# Mutations in a minibinder against a putative pre-16S rRNA nuclease

The target was a putative pre-16S rRNA nuclease from Gammaproteobacteria.

Target sequence: MIAGNRPFHDSASTWPPCNRRAGMPEAAGALLGIDFGERTVGLAIGHRLTGSARPLDPIRYRDSESLMTGLDSVMRQWRPSLIVIGLPLAGDGSESDMSRRVRDFADRLENQQPGIDIRFQDERLSSHAAAERHASRRQQGRAKRSDAKRLDSVAAAVILESWMGENS

Starting binder sequence: SVEAVKKELRREFKELLDTAATLPREEFWARIGELEGMIKRNLNKEEQAQYLYLAGFVIQQYGYMQRKAAEDAAANGLQ

Predicted structure:
């Protein structure tokens, strides 16, 4: 009866936070997937034990400072123990202009979050099964207008699930 | 067996994540309580820490998805 009159419920306050602790097994923390783009960064959150990822609100940014501020907020909220960033190599595996920008972005992120574990997912190797699962979710979620806001983050979810499938 | 319990726990937590946007709060917390009981009764301390952290992740995701659903409903109500 009284629950509707309080801030977000107290039951969550008795649970361990979903972040990495010293001595915890590798699978204990949340994972963050990133699809870096020139004006928009797609984001997804997942966990190794479930093997699934969900899109988050993307970051739309004007400059590097506004991007990094948005990322700091996401990191504080989710406290992931590992970040997976999509790496858009050229078809022959060589660096592209965008893949170089991704590496520069990763360097900035590492400087912002010292000690964070950053891994790259070669986007040429993204799982067709992961893409199919998220395409099915988009068909279901397309009936709800609210899901349109996170379409820019679906690639990040595919990237993260592909990485988890290869590193399970 | 302990491995069968772990498999069931992972399946149940995944189902909670898959339904998080629409699952009523009372039902969500009832299910979390059942899963907490399974964790504490069947797993050792190290395994409990692992699965309680997973529960915490699911709880945080549920809160996020419920907030986004409420924000979307408020925006639609202004139309």
């Amino acid at each position: 009866m009284i629950a509707g009159n309080r801030p977000f419920h107290d039951s969550a306050s008795t649970w361990p936070p979903c972040n990495r602790r010293a001595g915890m097994p590798e699978a204990a923390g949340a994972l963050l997937g990133i699809d870096f783009g020139e004006r928009t960064v797609g984001l997804a959150i997942g966990h190794r034990l479930t093997g699934s990822a969900r899109p988050l609100d993307p970051i739309r940014y004007r400059d590097s400072e506004s991007l990094m501020t948005g990322l700091d907020s996401v990191m504080r909220q989710w406290r992931p123990s590992l970040i997976v960033i999509g790496l858009p190599l050229a078809g022959d595996g060589s660096e592209s202009d965008m893949s170089r920008r991704v590496r520069d972005f990763a360097d900035r992120l590492e400087n912002q979050q010292p000690g964070i574990d950053i891994r790259f997912q070669d986007e040429r190797l993204s799982s067709h099964a992961a893409a199919e699962r998220h395409a099915s979710r988009r068909q279901q979620g397309r009936a709800k207008r609210s899901d349109a806001k996170r379409l820019d983050s679906v690639a990040a979810a595919v990237i993260l699930e592909s990485w988890m499938g290869e590193n399970s | 067996s302990v491995e069968a319990v772990k498999k069931e726990l992972r399946r149940e937590f995944k189902e909670l994540l898959d339904t998080a946007a629409t699952l009523p709060r009372e039902e969500f917390w009832a299910r979390i309580g059942e899963l907490e009981g399974m964790i504490k009764r069947n797993l050792n301390k190290e395994e409990q820490a692992q699965y309680l952290y997973l529960a915490g992740f699911v709880i945080q995701q549920y809160g996020y998805m419920q907030r986004k659903a409420a924000e979307d409903a408020a925006a639609n109500g202004l139309q």

None of these binders was made or assayed, and all structures and binding effects are predictions.

## 1. I32L

The I32L mutation made no appreciable difference in the calculation. Ile32, in the binder's second helix, rested against target Trp15, and leucine kept that contact, suggesting that either aliphatic shape served. A salt bridge also appeared between binder Asp18 and target Arg137, without net benefit. The starting design remained the current lead.

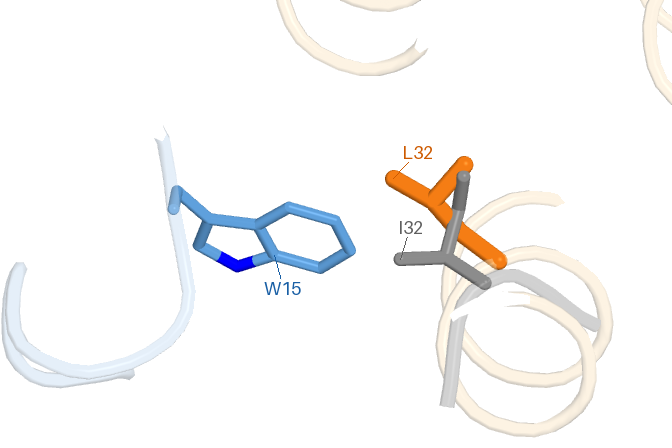
The I32L site beside target Trp15, with the old side chain in gray, the new one in orange and the target in blue. Here and below, any dashes link polar atoms that lie close in one sampled model; the description keeps to bonds found in a majority of the models.

## 2. Q60P

Q60P was predicted to destabilize the complex severely. Gln60, in the binder's third helix, had lain against target Cys18 and Trp78 and hydrogen-bonded to the backbone of target Gln77. The mutant could not be placed reliably on the target. Proline cannot supply that hydrogen bond and also lacks the backbone NH that a helix needs, so it probably disturbed both the contact and the helix.

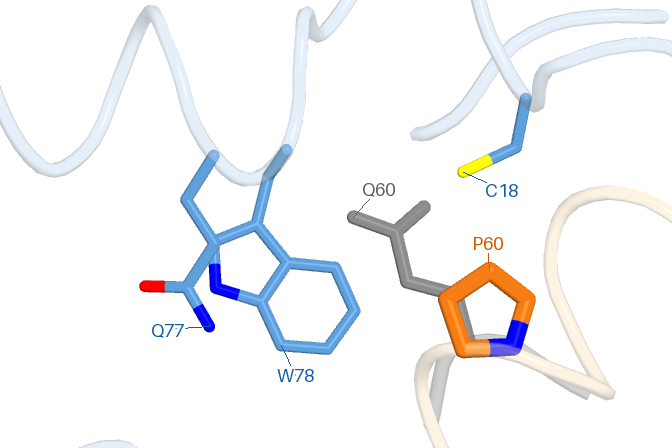
Q60P laid onto the earlier design's pose, with target Cys18, Gln77 and Trp78.

## 3. L17K

The calculation strongly disfavored L17K. Leu17, in the binder's first helix, had touched target Thr50, whereas the lysine mutant had no well-defined binding mode. A long, positively charged side chain may have been hard to accommodate there without an acidic partner.

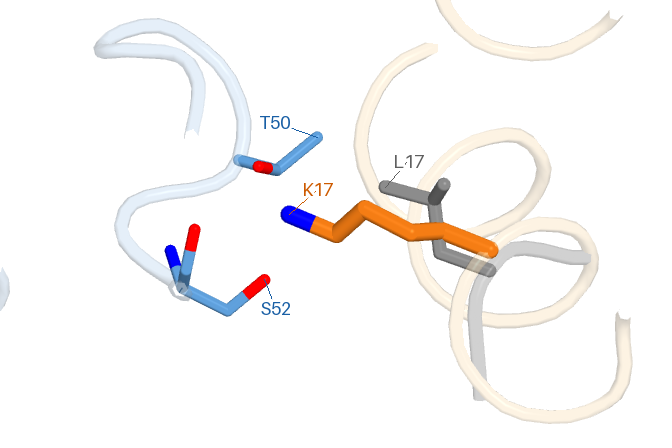
L17K superimposed on the earlier design's pose, near target Thr50 and Ser52.

## 4. L54P

L54P was expected to hurt binding greatly. Leu54 had projected from the binder's third helix onto target His47 and Leu49. No dependable arrangement emerged with proline, which plausibly removed nonpolar packing while distorting the helix that carried much of the interface.

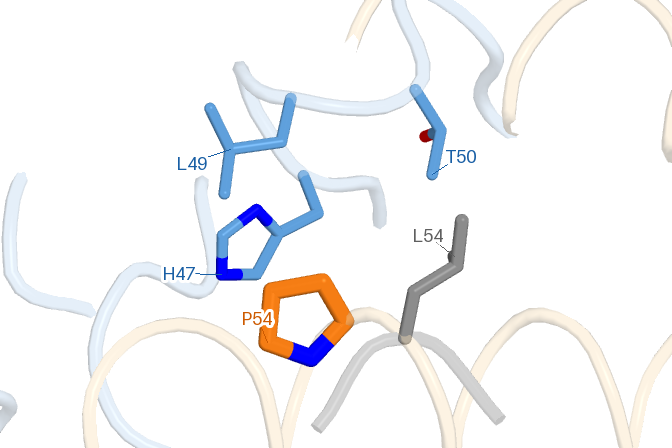
The L54P site with target His47, Leu49 and Thr50.

## 5. A55F

A large destabilization of the complex was predicted for A55F. The methyl group of Ala55, on the binder's third helix, had sat against target Trp15. The mutant's position on the target was uncertain, but a likely explanation is that a phenyl ring did not fit the space occupied by alanine.

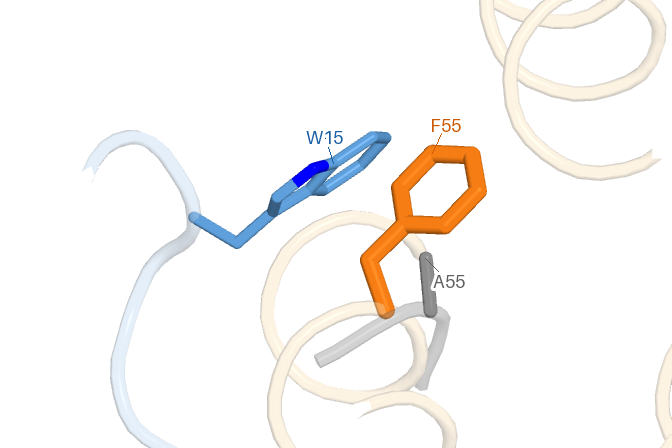
A55F overlaid on the earlier design's pose, beside target Trp15.

## 6. K68H

K68H was predicted to leave the stability of the complex about the same. Lys68, farther along the binder's third helix, had formed a salt bridge with target Asp57, while histidine only grazed target Asp57 and Arg150. Binder Trp29 also exchanged a contact with target Ser11 for one with target Trp15. The salt bridge seemed dispensable, as ion pairs exposed to water often are, but histidine offered no advantage and was not retained.

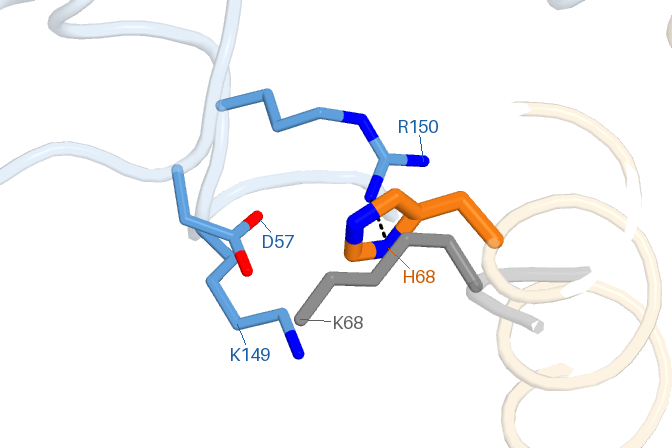
The K68H site with target Asp57, Lys149 and Arg150.

## 7. F57N

F57N was heavily disfavored by the calculation. Phe57, on the binder's third helix, had covered a patch of target strands formed by Ala30, Ile45, Gly46 and His47. With asparagine, no convincing complex was obtained. A small polar amide presumably could not replace a broad hydrophobic ring on this surface.

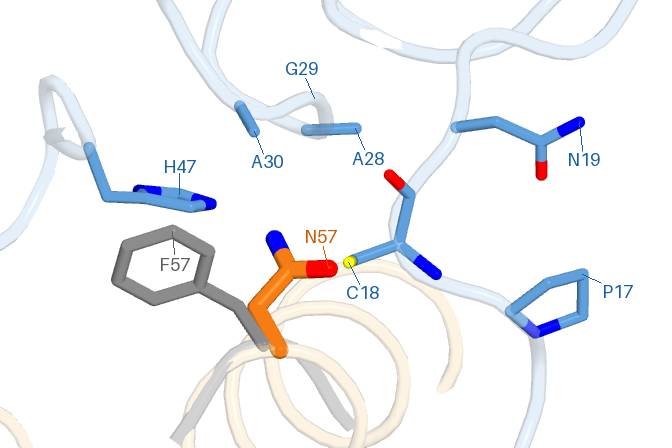
F57N laid onto the earlier design's pose, with target residues including Ala28, Gly29, Ala30 and His47.

## 8. L54H

The L54H mutation was predicted to destabilize the complex sharply. Where binder Leu54 had fitted against target His47 and Leu49, histidine left the binding geometry unresolved. Because histidine is far more compatible with a helix than proline, this result suggested that leucine's shape and nonpolar character mattered in their own right.

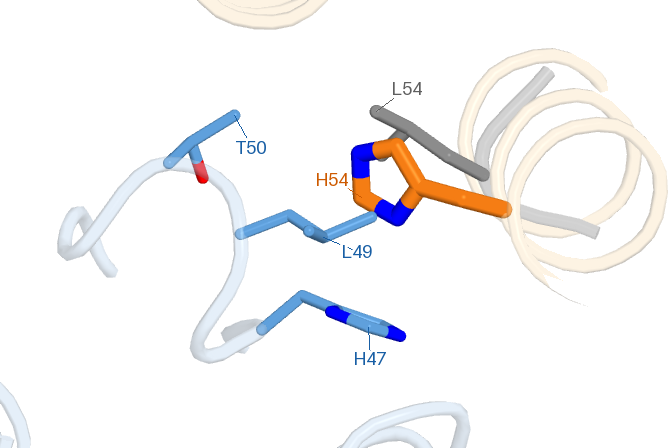
The L54H site beside target His47, Leu49 and Thr50.

## 9. Q60S

Q60S was expected to hurt binding. Binder Ser60 still touched target Trp78, but lost glutamine's contact with target Cys18 and its hydrogen bond to the backbone of target Gln77. Serine was apparently too short to span the gap. The penalty was milder than with proline, consistent with losing side-chain contacts while keeping the helix.

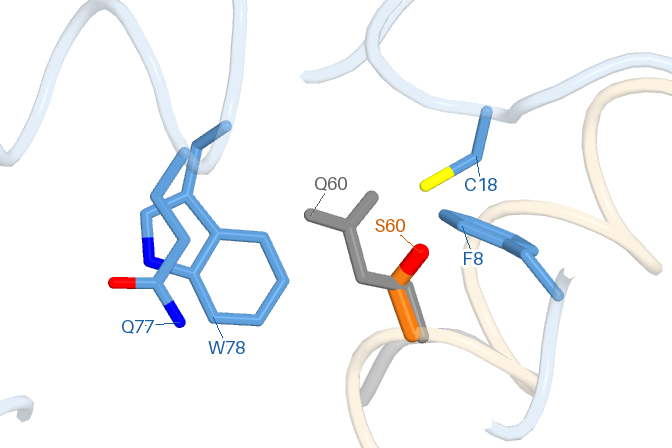
The Q60S site with target Phe8, Cys18, Gln77 and Trp78.

## 10. E36K

The calculation disfavored E36K. Both glutamate and lysine, at this position in the binder's second helix, leaned on target Trp15, and binder Trp29 gained a contact with the same residue. These contacts did not explain the result, although the charge reversal may have been electrostatically costly. The starting design was still the current lead.

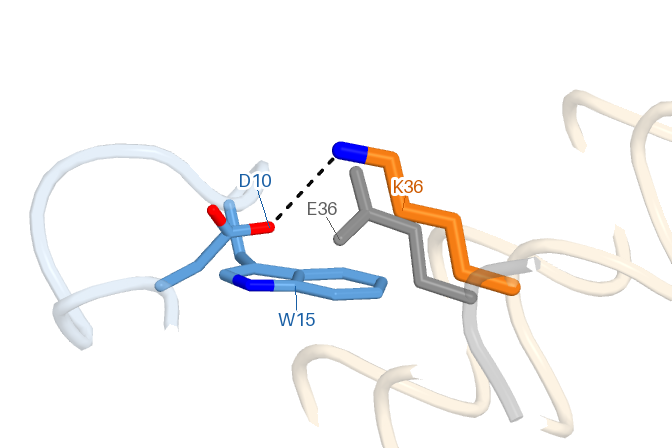
The E36K site with target Asp10 and Trp15.

## 11. Y53D

Y53D was predicted to stabilize the complex substantially, and the mutant became the current lead. Tyr53, on the binder's third helix, had rested on target Met24 and Ala28. Aspartate kept the Ala28 contact, formed a salt bridge with target Arg20, and hydrogen-bonded to target His47 and the backbone of target Gly29. A compact carboxylate probably suited these donors better than the bulky ring had.

The binder also shifted, and its Leu17, Trp29 and Ile32 drew away from target Thr50, Ser11 and Trp15, respectively.

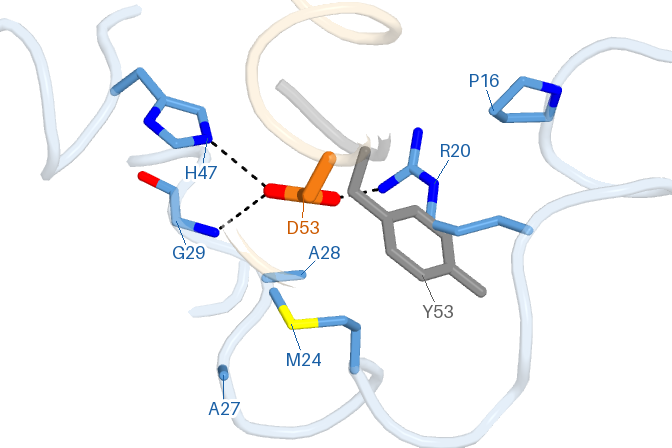
The Y53D site with target residues including Arg20, Met24, Ala28, Gly29 and His47.

## 12. K14R

Added to the Y53D lead, K14R was expected neither to help nor to hurt. Lys14, in the binder's first helix, lay against target Thr50, and arginine kept that contact while adding a hydrogen bond to the Thr50 backbone. The binder moved, bringing its Lys68 near target Lys149, and repulsion between these charges may have offset the new bond. The mutation was not carried forward.

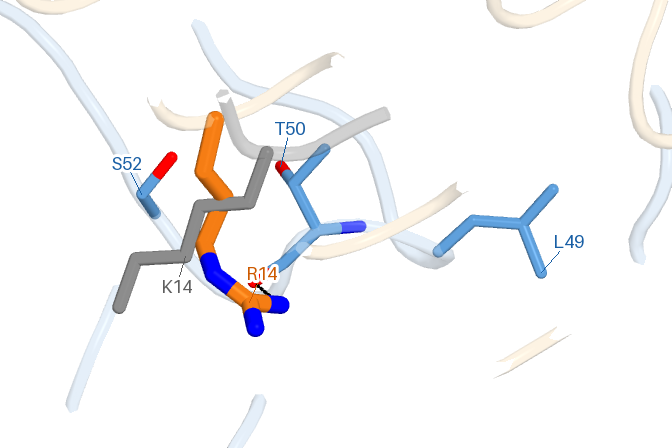
The K14R site with target Leu49, Thr50 and Ser52.

## 13. L17Q

L17Q was favored by the calculation and joined Y53D in the current lead. In the Y53D design, binder Leu17 had only brushed target Thr50, Ser52 and Arg54. Glutamine settled against Thr50 and hydrogen-bonded to it, and as the binder repositioned, its Phe57 gained contact with target Trp78.

A neutral amide seemed to suit this polar surface without the cost of lysine's charge. Lysine had been tried before Y53D, however, so the two were not strictly comparable.

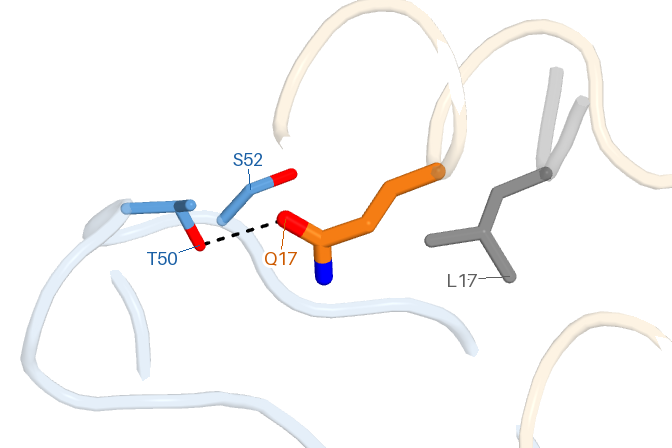
The L17Q site beside target Thr50 and Ser52.

## 14. A75E

The predicted effect of A75E was essentially neutral, and the current lead was kept. Near the end of the binder's third helix, neither alanine nor glutamate made a lasting contact with the target. The binder shifted and its Asp53 came against target Ala27, with no evident benefit.

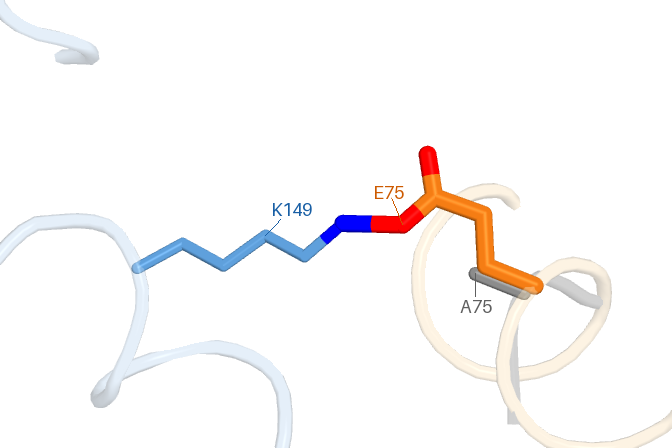
The A75E site and target Lys149, with the old binder laid onto the new pose.

## 15. F57W

F57W was expected to hurt binding severely and was not retained. Binder Trp57 touched the same target residues as phenylalanine: Ala30, Ile45, Gly46, His47 and Trp78. The binder moved, however, and its Tyr64 lost a hydrogen bond to the backbone of target Asp57. Binder Gln17 gained a backbone hydrogen bond with target Arg54, binder Gln61 also bonded to Arg54, and binder Ala55 met target Trp15.

These changes alone did not account for so large a penalty. Together with F57N, the result suggested a site that needed a hydrophobic ring but accommodated the larger indole poorly.

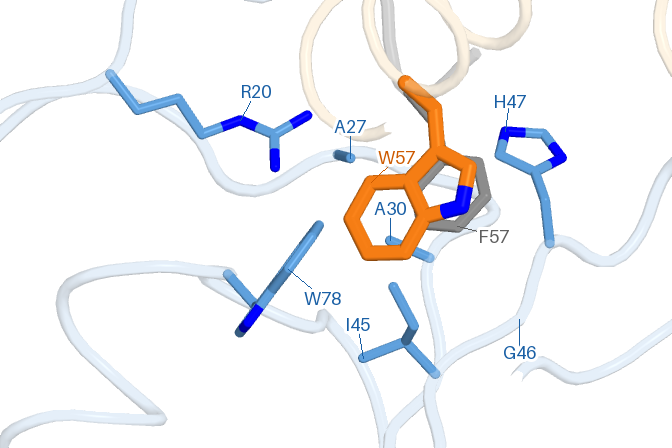
The F57W site with target residues including Ala30, Ile45, Gly46, His47 and Trp78.

## The final design and the target's preferences

The best design carried Y53D and L17Q. The calculation favored it strongly over the starting binder, and its interface was predicted with confidence.

Final binder sequence: SVEAVKKELRREFKELQDTAATLPREEFWARIGELEGMIKRNLNKEEQAQYLDLAGFVIQQYGYMQRKAAEDAAANGLQ

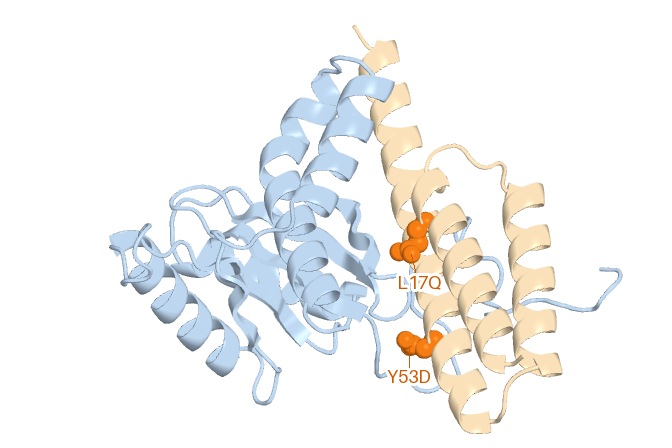
The whole final complex, with the target in pale blue, the binder in pale orange and the side chains changed by Y53D and L17Q as orange spheres.

The predictions favored an interface built mainly on the binder's third helix. Its hydrophobic center was Leu54, against target His47, Leu49 and Thr50, and Phe57, against the target's strand patch and Trp78. Around this center they favored polar side chains able to reach specific partners: Asp53 for target His47 and the Gly29 backbone, Gln60 for the target's Gln77 backbone, and Gln17, from the first helix, for target Thr50.

Binder Arg10 and Tyr51 also met target Leu49, binder Gln61 and Tyr64 met target Trp78, and binder Asp72 paired with target Arg150, but these positions were never varied. Binder positions 14, 32, 68 and 75 tolerated the replacement tried at each.

Within the binder, the predictions argued against proline in the third helix, histidine at 54, a bulky ring at 55, a small polar or oversized residue at 57, a shortened side chain at 60, and lysine at 17 or 36. Overall, they favored an intact helix with closely fitting hydrophobic residues, bordered by well-placed hydrogen bonds.